The target is a bacterial YdhG-like domain-containing protein.

Target sequence: MIDKTNSFDEYLAHCDENVKNRLILIRNIIKEEAPEAVEKISYGMPTFYLTENLVHFAASKHHIGFYPTPSGVEFVQSELDSYHWSKGAIRFSLYKPIPEELIRKIVRFRVLEVLNKHDNQNKGS

Starting nanobody, numbered sequentially along the chain: QVQLVESGGGLVQAEGSLRLSCLVSGDIKRVLHIGWYRQAPGKQREFVARILRSGRLEYADSVRGRFTISKDNSKKTLYLQMGSLQPEDTAVYYCRLSRLDVYWGQGTQVTVSS

Predicted starting complex, target first:
């Protein structure tokens, strides 16, 4: 099976080559940092899932939107001066390099947050 | 703060074996995964093997069946047992620990002569 998720491949089929390469890079970063997460499509976007939706990302005309939830944005907020961002989203311009280390940091935070929440729910029940 | 110190590298003939160790010191709460990477001359650093938080083991295809990753939590030590070594396995081997931050050791050289 190519990539083990045909939905990501279908999503890519509608993107130009520069956008495809950026989406693939982001996907590979997330796979490395969150090896237990599974890929799917949610809300029409490439998504990684680990007990709950971990992060989403999607191409737009001039940027890639990265959606690590509001807590993920808040975690790196002091590092976002040069980015357009909102409560639950960060925009990565298609005219600048993908910020690989920033993405890795956000993903590790989200994994720890999600696993802590899952562990506490299991202990609490 | 976390420190990682690799040991056990050296020169070995093809088809030989080595066991690498990675001693972990400091506060290691909430580790996501710990593993081994390697970098051969002129190549990018590549994944070799890791232990996930769930306990699941993962290996690069090139080493599956020849290398075994394990750990001893009481000694705070990660191991890589390398068997059936080939010249292509020649590299600096690095221990990597991932949690909120990522930590690397300084590496240990493995050289496999033909």
């Amino acid at each position: 099976m190519i990539d083990k998720t045909n939905s990501f491949d279908e999503y890519l089929a509608h993107c130009d080559e520069n956008v495809k390469n950026r989406l693939i890079l982001i996907r590979n970063i997330i796979k490395e940092e969150a090896p237990e997460a599974v890929e799917k499509i949610s809300y029409g976007m490439p998504t990684f899932y680990l007990t709950e939706n971990l992060v989403h990302f999607a191409a737009s005309k001039h940027h890639i939107g990265f959606y690590p939830t509001p807590s993920g944005v808040e975690f790196v907020q002091s590092e976002l001066d040069s980015y357009h961002w909102s409560k639950g989203a960060i925009r990565f311009s298609l005219y600048k390099p993908i910020p690989e280390e920033l993405i890795r940091k956000i993903v590790r935070f989200r994994v720890l947050e999600v696993l802590n929440k899952h562990d506490n729910q299991n202990k609490g029940s | 703060q976390v420190q990682l110190v690799e040991s056990g590298g050296g020169l070995v003939q093809a088809e030989g074996s080595l066991r690498l160790s990675c001693l972990v010191s400091g506060d290691i709460k909430r580790v996501l995964h710990i593993g081994w990477y390697r970098q051969a001359p002129g190549k990018q650093r590549e994944f070799v093997a890791r232990i996930l938080r769930s306990g699941r083991l993962e290996y690069a295809d090139s080493v599956r069946g020849r290398f075994t990753i394990s750990k001893d939590n009481s000694k705070k030590t990660l191991y890589l047992q390398m068997g059936s070594l080939q010249p292509e396995d020649t590299a600096v081997y690095y221990c990597r620990l991932s949690r909120l931050d990522v930590y690397w050791g300084q590496g240990t050289q493995v050289t496999v002569s033909s």

Nothing here was measured in a lab: structures and binding effects alike are computational predictions.

When R30P and S54F are introduced, the predicted complex is much weaker. The binder's Arg30, in CDR1, hydrogen bonds to the target's Asn116, and its Ser54, in CDR2, to the target's Glu36. Proline and phenylalanine can donate neither bond, and settle against the target's Leu112 and Leu115, respectively. Greasy contacts seem a poor trade here, though neither mutation is tested alone.

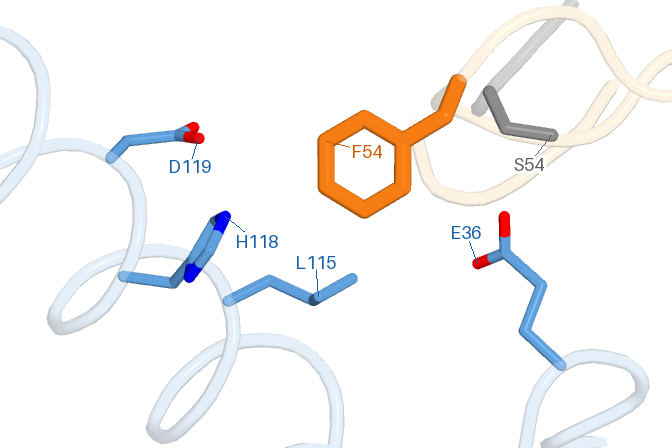
S54F near the target's Glu36, Leu115, His118 and Asp119, with the old side chain in gray, the new one in orange and target residues in blue. Dashes in these pictures mark polar contacts in a single prediction; only those that persist from model to model count as bonds in the text.

The S98H change seems to hurt predicted binding badly. Ser98, in the binder's CDR3, only grazes the target's Glu33 and Arg108, and with histidine the binder can no longer be placed reliably. There may be no room for a ring here.

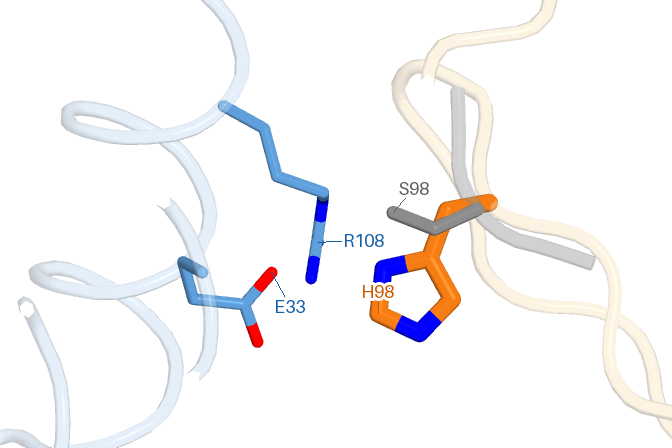
S98H with the target's Glu33 and Arg108.

The R53Y mutant is predicted to engage the target more strongly than the parent sequence, and takes over as parent. Arg53, in CDR2, lies against the target's Leu115 and forms a salt bridge with its Asp119. Tyrosine gives up the bridge but keeps the leucine contact, which its broad ring may suit better. The binder's His33 also gains contact with the target's Glu33, including a hydrogen bond to its backbone.

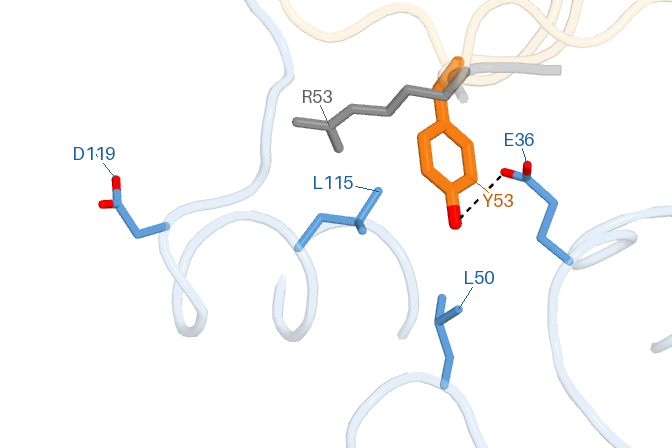
R53Y among the target's Glu36, Leu50, Leu115 and Asp119.

For the mutant with Y53H and R99W, the modelled interface binds worse. Histidine still reaches the target's Leu115, but with a smaller, more polar ring. In CDR3, the backbone of Arg99 hydrogen bonds to the target's Arg108, whereas tryptophan loses that bond and only brushes Arg108 and Leu112. Either mutation could be responsible.

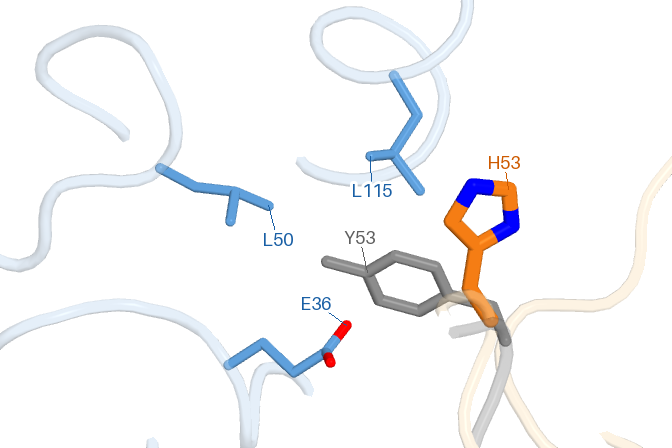
Y53H beside the target's Glu36, Leu50 and Leu115.

Set against the parent sequence, the mutant carrying R30E and L32R has far inferior predicted binding. In the parent's CDR1, Leu32 nestles against the target's Arg108, Val111 and Leu112, while Arg30 bonds to Asn116. The mutant has no dependable binding position. Plausibly, arginine is unwelcome on a greasy patch beside another arginine, and glutamate is unwelcome near the target's Asp119.

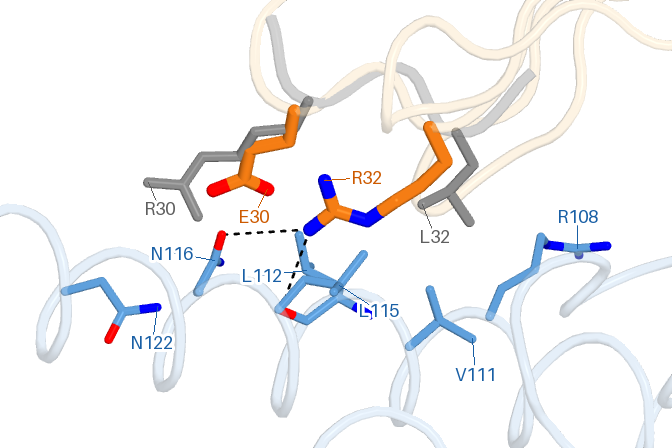
L32R and R30E with the target's Arg108, Val111, Leu112, Leu115 and Asn116.

When D101E is introduced, the computed complex is essentially no different, and the parent sequence stays. Neither acid at this CDR3 position makes lasting contact with the target, so the extra methylene probably has little to act on.

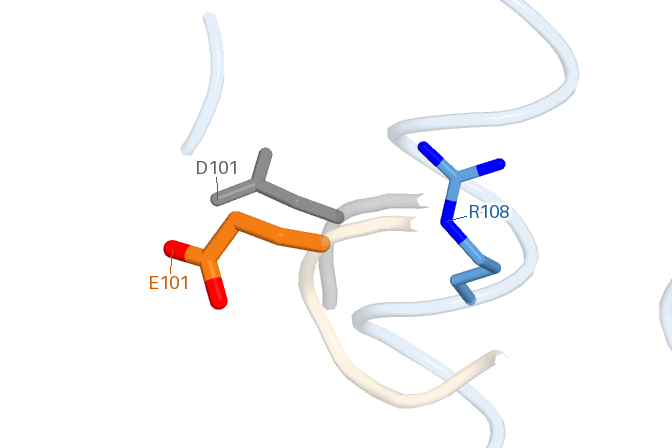
D101E and the target's Arg108.

Together, S54T and R99S seem to help predicted binding, and both join the parent sequence. Where Ser54 offers the target's Glu36 a hydrogen bond, threonine rests against it, bringing an extra methyl while retaining a hydroxyl. Ser99 preserves the backbone bond to the target's Arg108 and removes a positive charge from its vicinity. The binder's Arg30 also picks up the target's Leu112. The credit cannot be split between the two mutations.

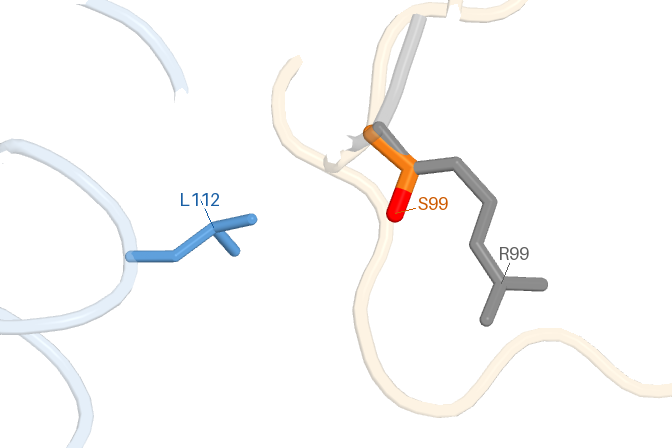
R99S near the target's Leu112.

The mutant with L32S and R96N is expected to engage the target far less strongly than the parent sequence. Serine is too small to replace Leu32 against the target's Arg108, Val111 and Leu112, and in CDR3 asparagine drops the salt bridge from Arg96 to the target's Glu33. The binder's His33, Arg50 and Arg56 also lose hydrogen bonds to the target's backbone, suggesting that the whole interface loosens.

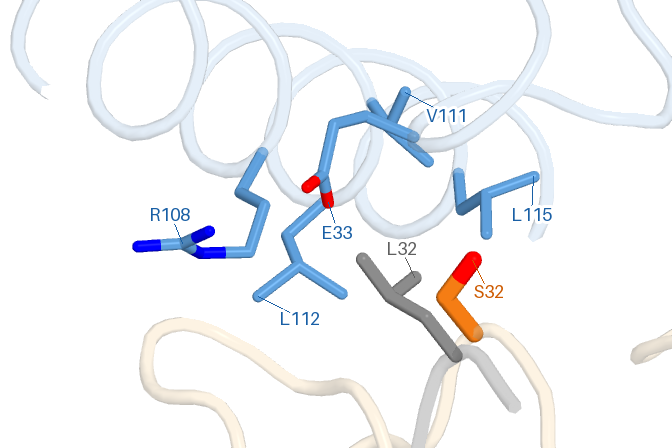
L32S with the target's Glu33, Arg108, Val111, Leu112 and Leu115.

For the E58M mutant, the predicted interface binds worse. Either side chain at this CDR2 position only skims the target's Pro35, so direct contacts do not explain it. However, the binder's Arg50 and Arg56 lose contacts with Pro35, and its His33 loses the bond to the target's Glu33. Perhaps the glutamate helps hold those arginines in place.

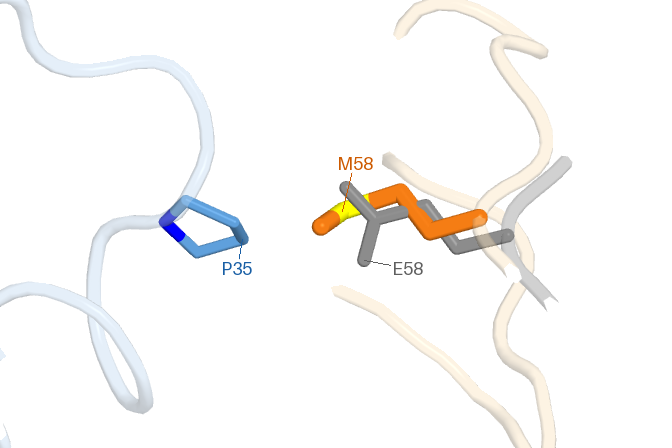
E58M next to the target's Pro35.

Compared with the parent sequence, Y53L gives inferior computed binding. Like tyrosine, leucine touches the target's Leu115 and bonds through its backbone to Glu36, but the binder's Arg56 loses its hydrogen bond to the backbone of the target's Pro35. The larger ring may seat CDR2 better.

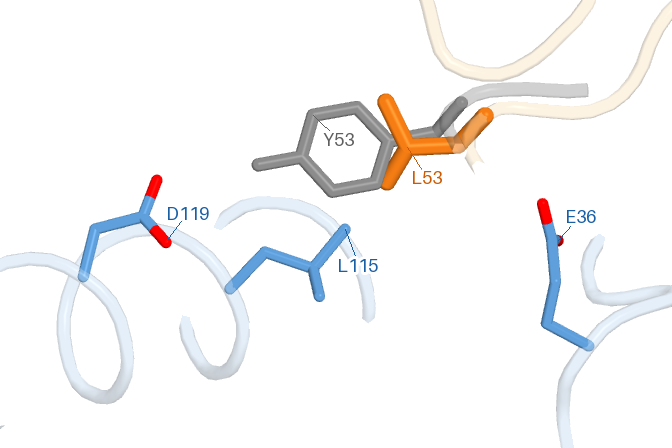
Y53L with the target's Glu36, Leu115 and Asp119.

When L100W is introduced, the modelled complex is much weaker. Leu100, in CDR3, fits against a hydrophobic cluster formed by the target's Phe75, Phe109 and Leu112. Tryptophan keeps the backbone bond to the target's Arg108 but loses Phe75, and the binder's Arg96 ends up near the like-charged Arg104 of the target. The indole is probably too bulky.

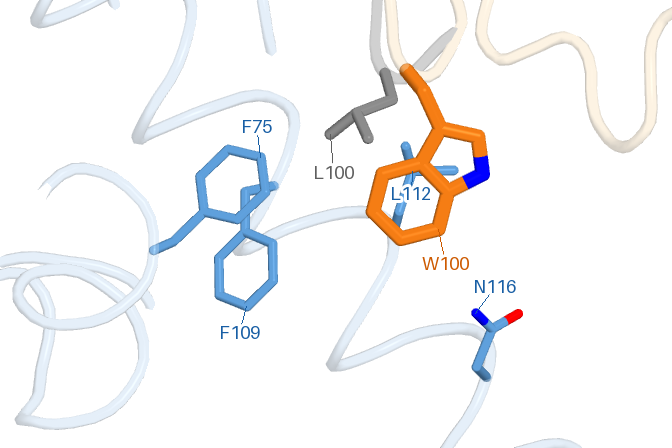
L100W among the target's Phe75, Phe109, Leu112 and Asn116.

The H33S change seems to help predicted binding, and is carried forward. In CDR1, His33 leans on the target's Pro35 and bonds to the backbone of Glu33, while serine makes no consistent contact. Meanwhile, the binder's Arg56 gains a salt bridge with the target's Glu36. Removing the ring may let CDR2 settle more favorably against that target loop.

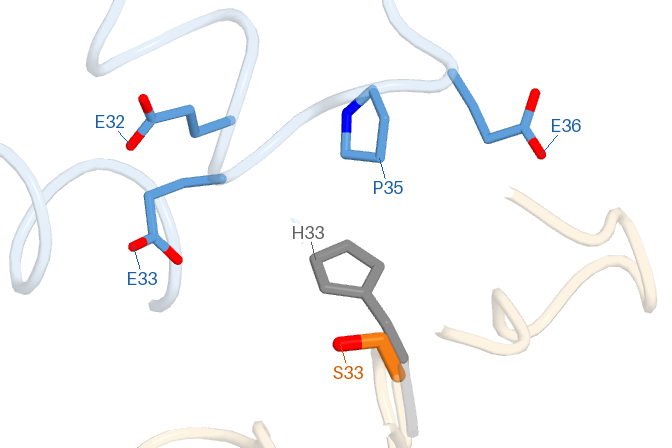
H33S with the target's Glu32, Glu33, Pro35 and Glu36.

The mutant with R30H and S99N is predicted to engage the target less strongly than the parent sequence. By now the binder's Arg30 stretches along a target helix, lying on Leu112 and Leu115, hydrogen bonding to Asn116 and the Leu115 backbone, and pairing with Asp119. The shorter histidine keeps only glancing contacts. Asn99 also loses the backbone bond to the target's Arg108, so both mutations may contribute.

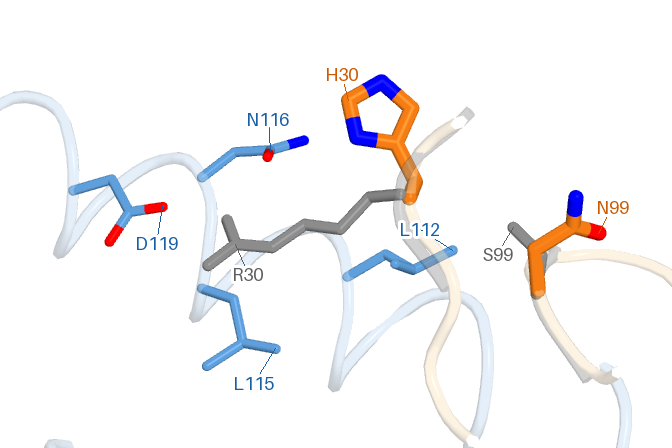
R30H and S99N with the target's Leu112, Leu115, Asn116 and Asp119.

For the Y53V mutant, the computed interface binds worse. In this parent, Tyr53 spans the target's Glu36 and Leu115. Valine reaches only Leu115, and the binder's Arg56 loses its salt bridge with Glu36. As with leucine, hydrophobicity alone seems insufficient without tyrosine's reach.

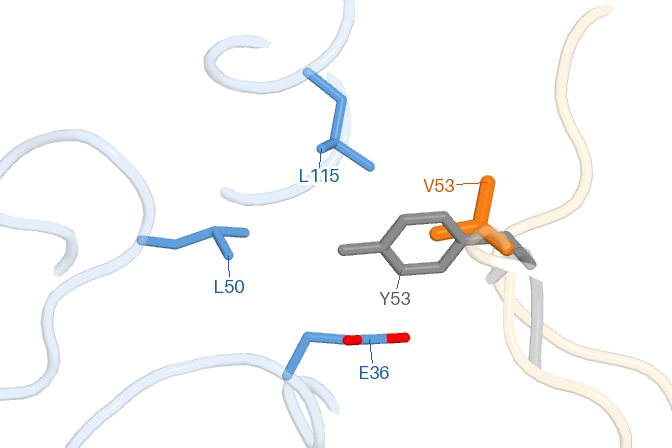
Y53V beside the target's Glu36, Leu50 and Leu115.

Weighed against the parent sequence, the mutant combining R30L and T54K shows far inferior predicted binding. Leucine keeps Arg30's contacts with the target's Leu112 and Leu115 but none of its polar bonds. Lysine touches the target's Glu36 without the hydrogen bond that Thr54 makes in this parent, and forms no salt bridge despite its charge. The binder's Arg56 loses its bridge to Glu36 as well.

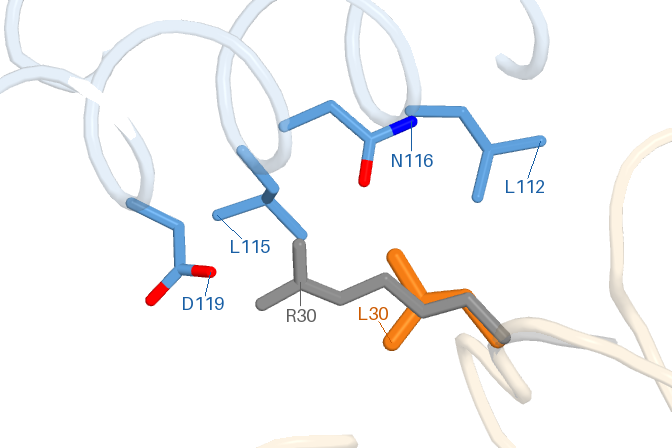
R30L with the target's Leu112, Leu115, Asn116 and Asp119.

When L100F is introduced, the predicted complex is much weaker. Phenylalanine retains the target's Phe75 and Leu112 and the backbone bond to Arg108, but misses Phe109. Each aromatic tried here loses one side of the cluster, which suggests that leucine's compact, branched shape matters.

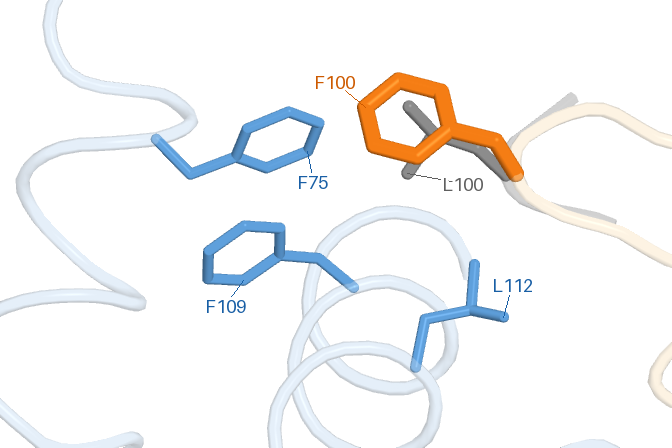
L100F among the target's Phe75, Phe109 and Leu112.

The T54I change seems to hurt predicted binding. Isoleucine is branched like threonine and still rests against the target's Glu36, but has no hydroxyl to bond with it. Because this mutation comes alone, it is the clearest sign that the hydrogen bond matters.

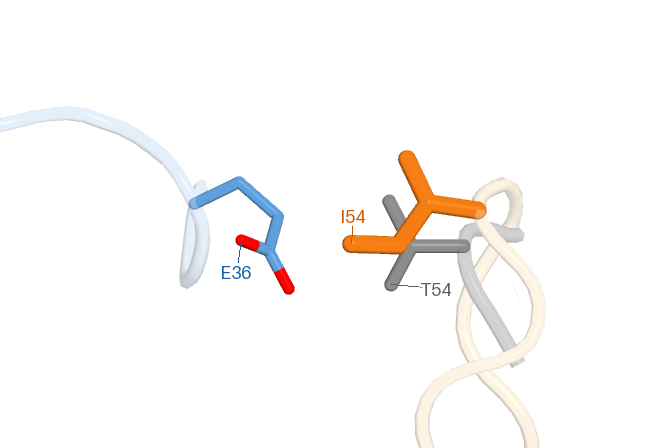
T54I and the target's Glu36.

The best design overall carries H33S, R53Y, S54T and R99S. It is predicted to bind far better than the starting nanobody, with a confidently modelled interface.

Final sequence: QVQLVESGGGLVQAEGSLRLSCLVSGDIKRVLSIGWYRQAPGKQREFVARILYTGRLEYADSVRGRFTISKDNSKKTLYLQMGSLQPEDTAVYYCRLSSLDVYWGQGTQVTVSS

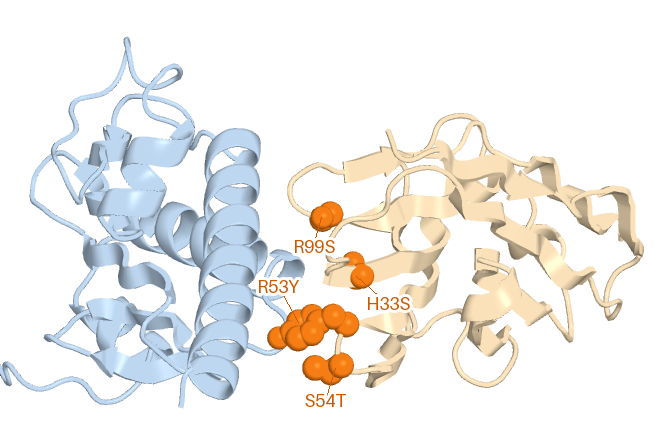
The whole final complex, with the target in pale blue, the binder in pale orange and side chains that differ from the start as orange spheres.

The predictions favor a binder that covers the target's hydrophobic helical surface with well-fitted side chains. That means leucine at binder position 100 for the target's Phe75, Phe109 and Leu112, and leucine at 32 for its Arg108, Val111 and Leu112. Arginine at 30 supplies both a long aliphatic stem and a charged tip for the target's Asn116 and Asp119. Positions 30 and 32 were only changed in double mutants, so the evidence there is less direct.

At the target's Pro35 and Glu36 loop, the models favor a CDR2 with tyrosine at 53 reaching across to Leu115, a small hydroxyl side chain at 54, and Leu52, Arg50 and Arg56 alongside, with Glu58 as possible support. The binder's Arg96 pairs with the target's Glu33, and serine suits binder positions 33, 98 and 99.

The changes that the predictions argue against are aromatic rings at 100, histidine at 98, smaller aliphatic residues at 53, and substitutions that give up the polar bonds at 30 and 54 or the backbone bond from 99 to the target's Arg108.